An arginine with a phenylalanine two helical turns away marked the binding site on sunflower vacuolar protein sorting-associated protein Ist1, a long helical face where positive charges alternated with nonpolar patches. All the complexes described here were modeled, and every binding outcome was a prediction from those models rather than a measurement.

Target sequence: MKFFANMFEAWFKRKFDTKCKLNINLTLMRIEIIKRRRNAMQKFLRGDIAELLRLGHDSEAYRRVGRLYLDQNRTLCYDFVGKYCTLISDQLTVMNEQSECPDECKEAVSSLIYAAARFGDLPELRKLRTLFSKRYENSFKYFVNKEEMKVQLMQEIAQEHGVEWDPESLDNRLHKSYSSHRFPLDI

Starting minibinder, 68 residues: SERSRRIFFKVEDAFIDVYERAVASVFEAFDDDDDDDDLDVATEVIRKLNQAFVKFLDFFYDKFFRRR

The binder laid two helices along the site. On the first, E12 and D13 formed salt bridges with that arginine, target R37, while F8 and F9 met the phenylalanine, target F44. The second ran from target R14 past M29 and R36 to F44. All substitutions below were in the binder.

The first variant, Y61L, replaced a second-helix tyrosine that only grazed target R36. Predicted binding was weaker than for the starting design. The complex could not be modeled reliably, so contacts offered no explanation.

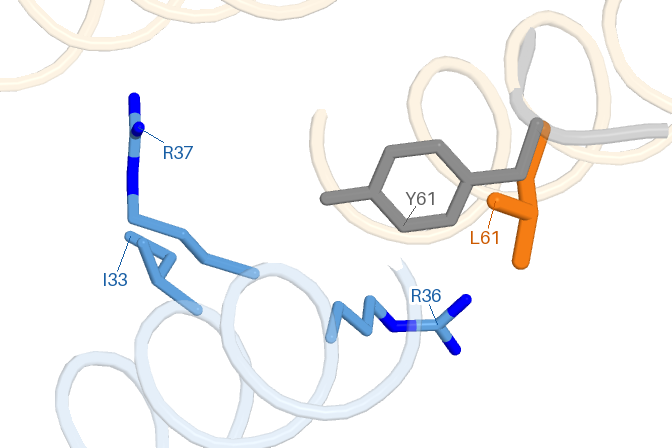
Y61L is shown with the old side chain in gray, the new one in orange, and target I33, R36 and R37 in blue. In every panel, a dashed line is a polar contact in that particular model; the description keeps to bonds found in a majority of the models.

D13L+E20Q neutralized first-helix acids that formed salt bridges with target R37 and R30, respectively. The variant scored below the starting design. L13 rested against R37, Q20 hardly reached R30, and binder F27 lost target L26. Losing the charge pairs probably hurt, though neither substitution was tested alone.

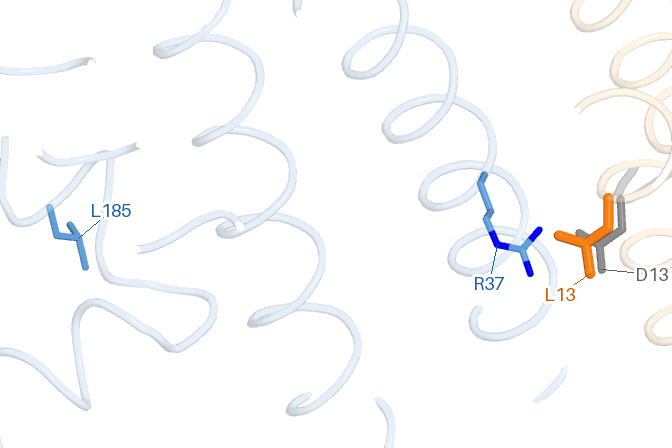
D13L is shown with target R37 and L185.

N50Y changed a second-helix asparagine that hydrogen-bonded to the backbone of target N25 and touched M29. Predicted binding was improved, making this the best design so far. The binder shifted, and Y50 lay across target M29, E32 and I33. Binder R47 gained target M29, while binder D40 lost its hydrogen bond to target T18. Covering more nonpolar surface with a ring plausibly outweighed the lost hydrogen bonds.

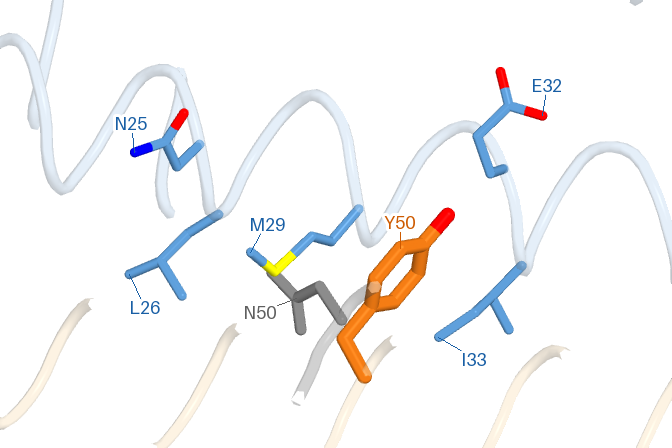
N50Y is shown among target N25, L26, M29, E32 and I33.

With Y50 in place, D36W altered the start of the second helix, where the aspartate now touched target K15. Predicted binding was essentially unchanged, and D36 stayed. The tryptophan spread over target R14, K15 and T18, but binder L39 lost R14, so one contact may simply have been traded for another.

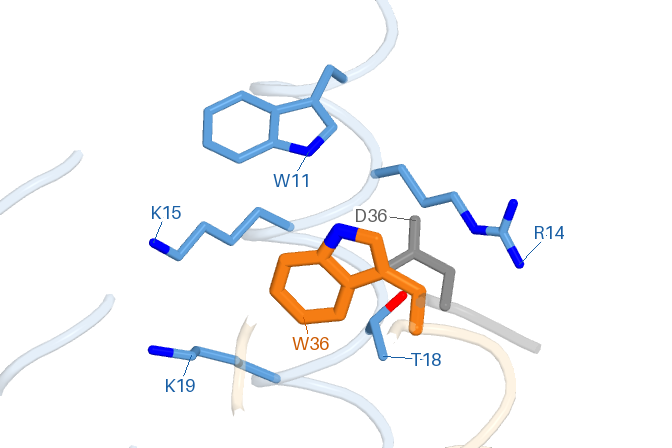
D36W appears beside target W11, R14, K15, T18 and K19.

Y50H+V54M replaced the tyrosine on target M29, E32 and I33, along with a valine one turn away that brushed target R36. This variant was expected to be a stronger binder than the best design so far, and both substitutions were kept. H50 retained the tyrosine's partners, M54 reached target E32 and R36, and binder D36 formed a salt bridge with target R14. Methionine's longer reach may have helped, but its contribution could not be separated from histidine's.

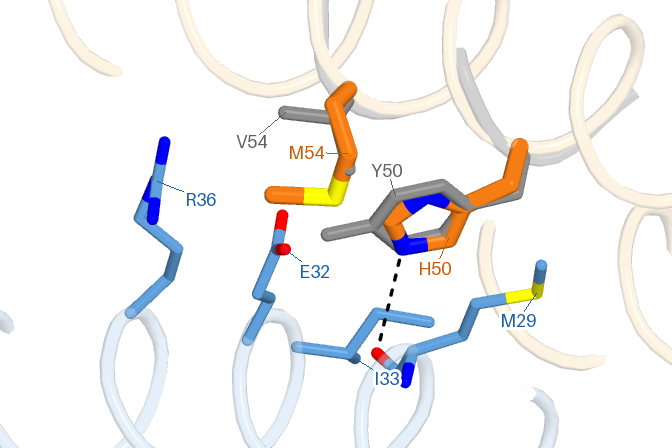
Y50H+V54M is shown with target M29, E32, I33 and R36.

Y61W enlarged a tyrosine that by now lay against target R36 and A40 and hydrogen-bonded to the backbone of R37. Predicted binding was much weaker. W61 kept only A40, while binder F8 and E12 lost their packing against target A40 and R37, respectively. The bulkier ring, lacking the hydroxyl, apparently fitted this spot poorly.

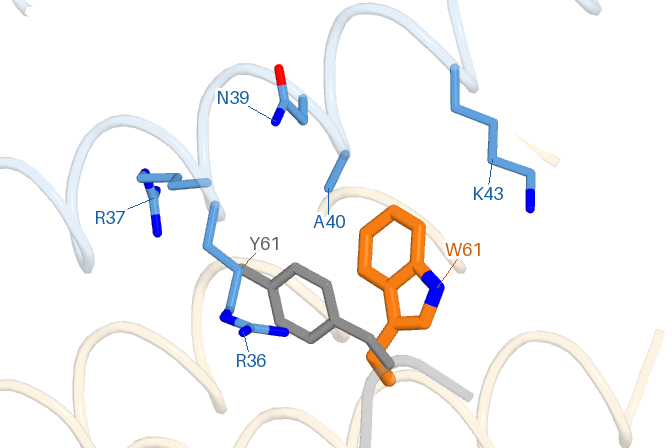
Y61W appears with target R36, R37, N39, A40 and K43.

R5I+R47K+F60Y spanned both helices. Binder R5 had touched target F44 and paired with D48, binder R47 had touched target M29, and F60 had no lasting target contact. Predicted binding was stronger, and this became the best design so far. I5 kept F44 without the salt bridge, K47 kept M29, and Y60 remained uninvolved. Binder F9 gained a backbone hydrogen bond to target R37, although F8 and F9 both left F44. Isoleucine may suit an aromatic neighbor, but no single substitution could be credited.

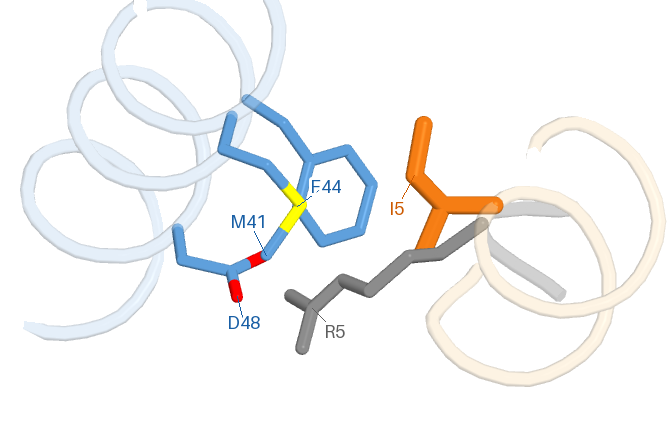
R5I is shown near target M41, F44 and D48.

E44A+Q51K+Y61L changed two second-helix residues without persistent target contacts, plus the tyrosine on target R36 and A40. The variant scored far below the best design so far. A44 and K51 stayed clear of the target, L61 kept only R36, and the hydrogen bond from binder F9 disappeared. Losing the tyrosine was a likely contributor, though the other substitutions may have added to the cost.

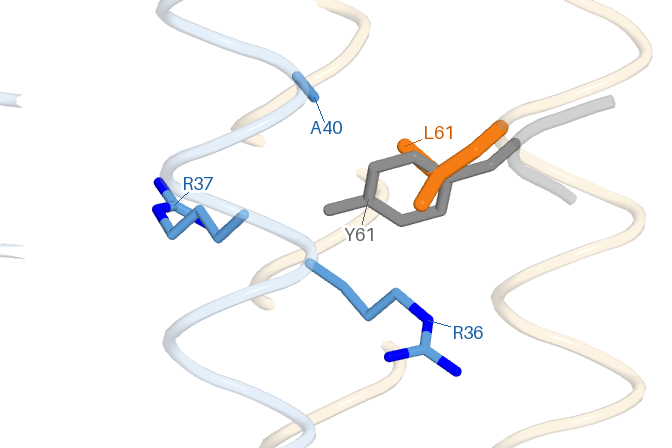
Y61L is shown beside target R36, R37 and A40.

F53N+Y61L combined the same tyrosine replacement with a change to a second-helix phenylalanine resting on target I33. Predicted binding was greatly reduced. The binder moved, N53 scarcely reached I33, and L61 held only target A40. Removing both rings probably stripped away packing that new contacts with target M41 could not replace.

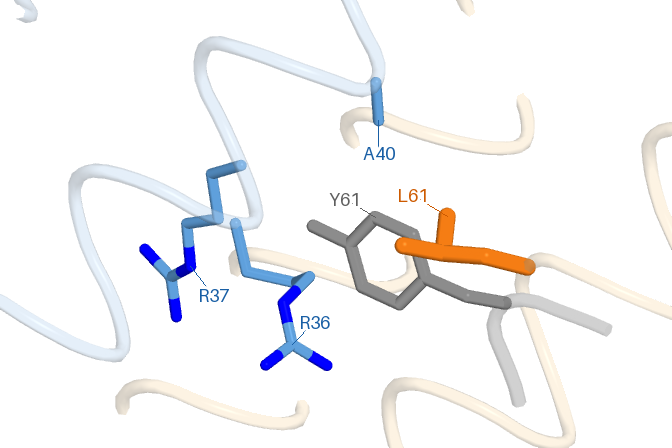
Target R36, R37 and A40 are drawn around Y61L.

E12Y replaced a first-helix glutamate that formed a salt bridge with target R37. It scored about level with the best design so far and was not kept. Y12 leaned on R37, and binder F8 and F9 regained target F44, while F9 lost its hydrogen bond. An aromatic ring can lie favorably against arginine, which may have offset the missing charge.

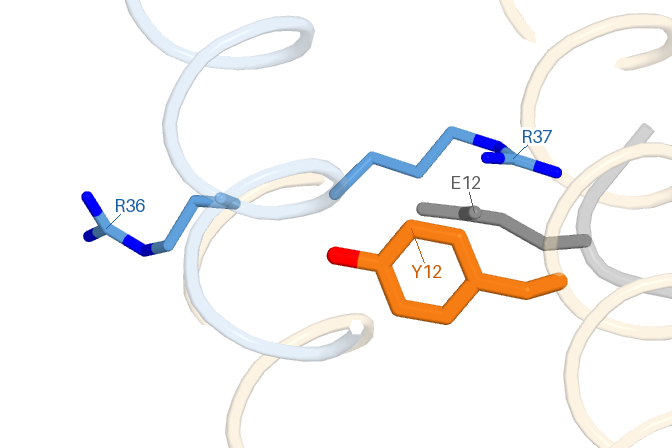
E12Y appears with target R36 and R37.

F9E+D58Q+Y61W altered the phenylalanine on target R37 and M41, the second-helix aspartate paired with target R36, and the tyrosine on target R36 and A40. The variant was expected to be a far weaker binder. No dependable arrangement of the complex emerged, leaving the cause unresolved, although Y61W alone had already been costly.

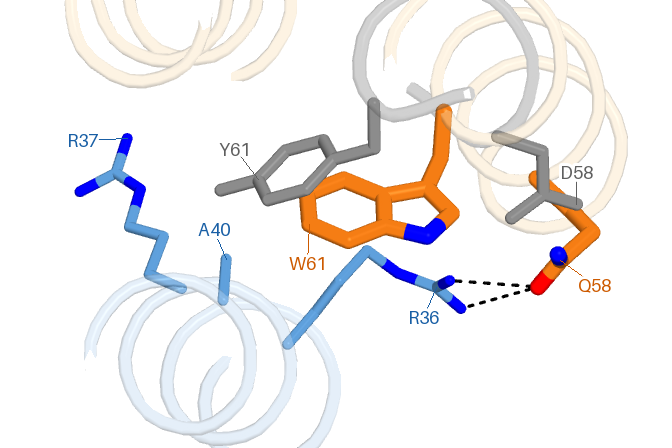
D58Q+Y61W is shown with target R36, R37 and A40.

L39I reshaped a leucine early in the second helix that touched target T18 and L22. Predicted binding was about the same, and leucine was retained. I39 reached only T18, suggesting that this position's contact with L22 mattered little.

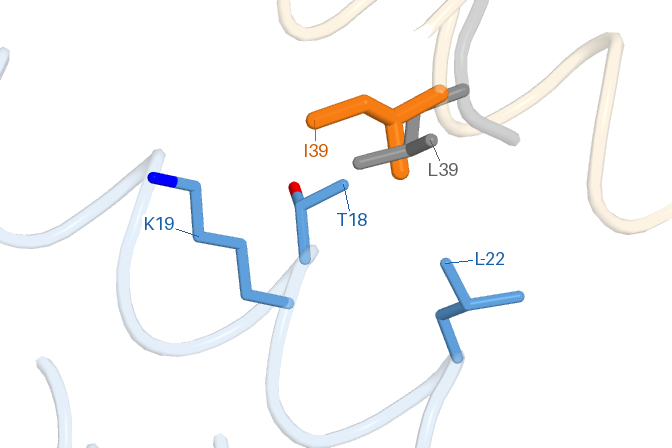
L39I appears beside target T18, K19 and L22.

A24Q+F30V changed two first-helix residues, neither in regular contact with the target. Predicted binding was effectively unchanged, and neither was carried forward. The new side chains also stayed off the target, consistent with positions outside the interface.

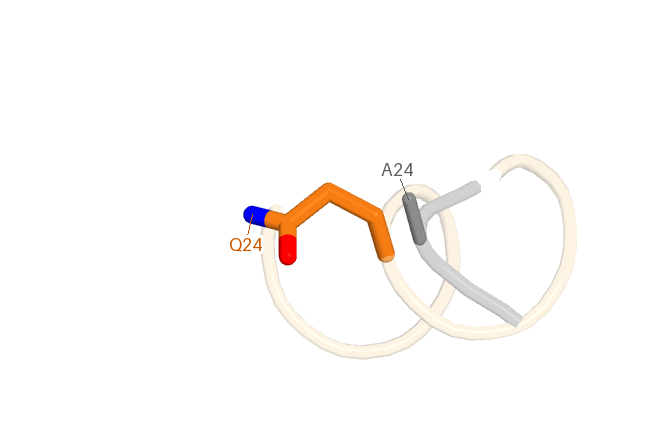
A24Q is shown with no target residue close enough to be drawn.

E12M+D13E+F27Y changed the acids paired with target R37 and a first-helix phenylalanine on target L22 and L26. Predicted binding was reduced. E13 preserved its salt bridge, whereas M12 merely lay against R37, and Y27 kept only L22. Binder Y61 also lost target R36. The missing charge or the poorer coverage of the leucines could each have contributed.

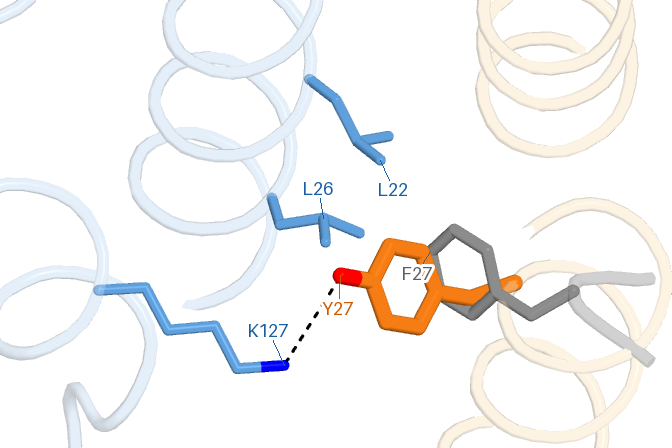
F27Y is shown with target L22, L26 and K127.

E12Q+T43V replaced the glutamate paired with target R37 and a second-helix threonine that skimmed target L22 and N25. This variant scored below the best design so far. V43 settled against L22, Q12 touched R37 without a salt bridge, and binder F9 lost its hydrogen bond. Glutamine, like methionine, may have compensated for the lost charge less well than tyrosine, though neither was tested alone.

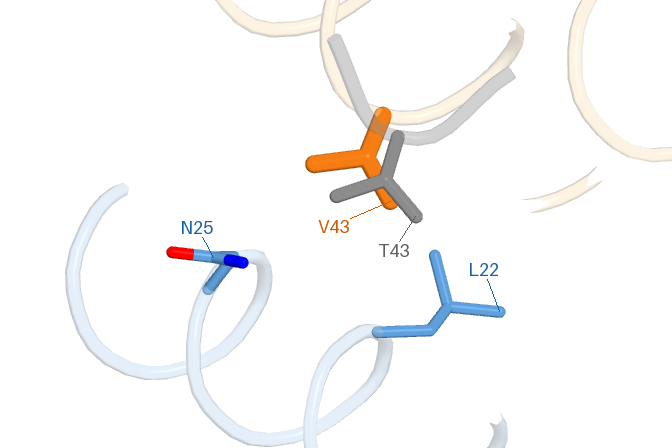
T43V appears beside target L22 and N25.

Y61L was then made alone in the best design so far, where the tyrosine touched target R36 and A40. Predicted binding was weaker. L61 kept R36 but lost A40, while binder M54 gained target R36 and binder F65 gained target F44. Leucine seemed too short to span the surface that tyrosine covered.

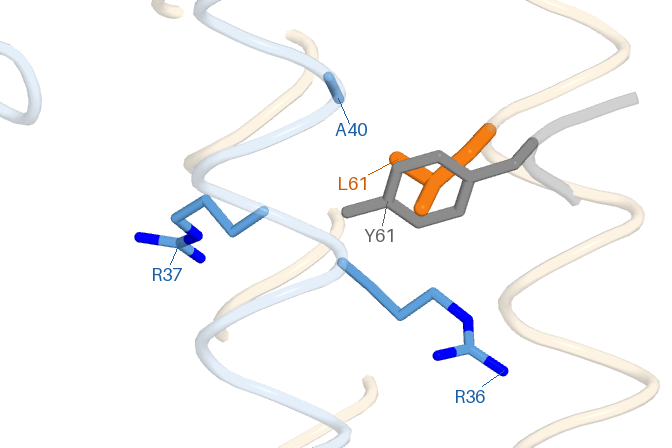
Y61L is drawn with target R36, R37 and A40.

The best design overall was R5I+R47K+N50H+V54M+F60Y. Its predicted binding was far stronger than that of the start, and its interface was modeled with confidence.

Final sequence: SERSIRIFFKVEDAFIDVYERAVASVFEAFDDDDDDDDLDVATEVIKKLHQAFMKFLDFYYDKFFRRR

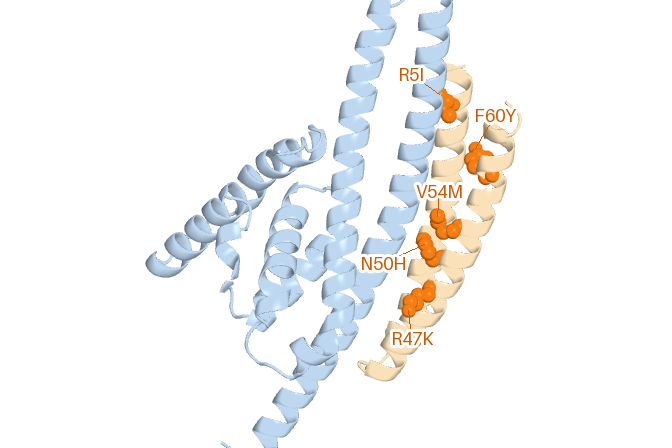
The final complex is shown with the target in pale blue, the binder in pale orange, and side chains that differ from the start as orange spheres.

The predictions favored a binder that covered the target's nonpolar patches and met its arginines with acids. The clearest preference was tyrosine at binder position 61, against target R36 and A40, where both leucine and tryptophan were disfavored. A ring at position 50 suited target M29, E32 and I33, most of all histidine, which hydrogen-bonded to E32 in the final model, combined with methionine at 54. Binder I16, Y19 and F53 completed the cover over target I33, F27 lay on target L22 and L26, and binder I5 and F9 met target F44 and M41.

Around this packing, the favored design kept acids at 12 and 13 for target R37, at 20 for R30, at 36 for R14 and at 58 for R36. Aromatic replacements at 12 and 36 were tolerated without gain, as were the substitutions at 24, 30 and 39. On the less direct evidence of combined substitutions, the predictions also favored avoiding neutral, nonaromatic replacements for the acids, and more polar side chains in place of binder F9, F27 and F53.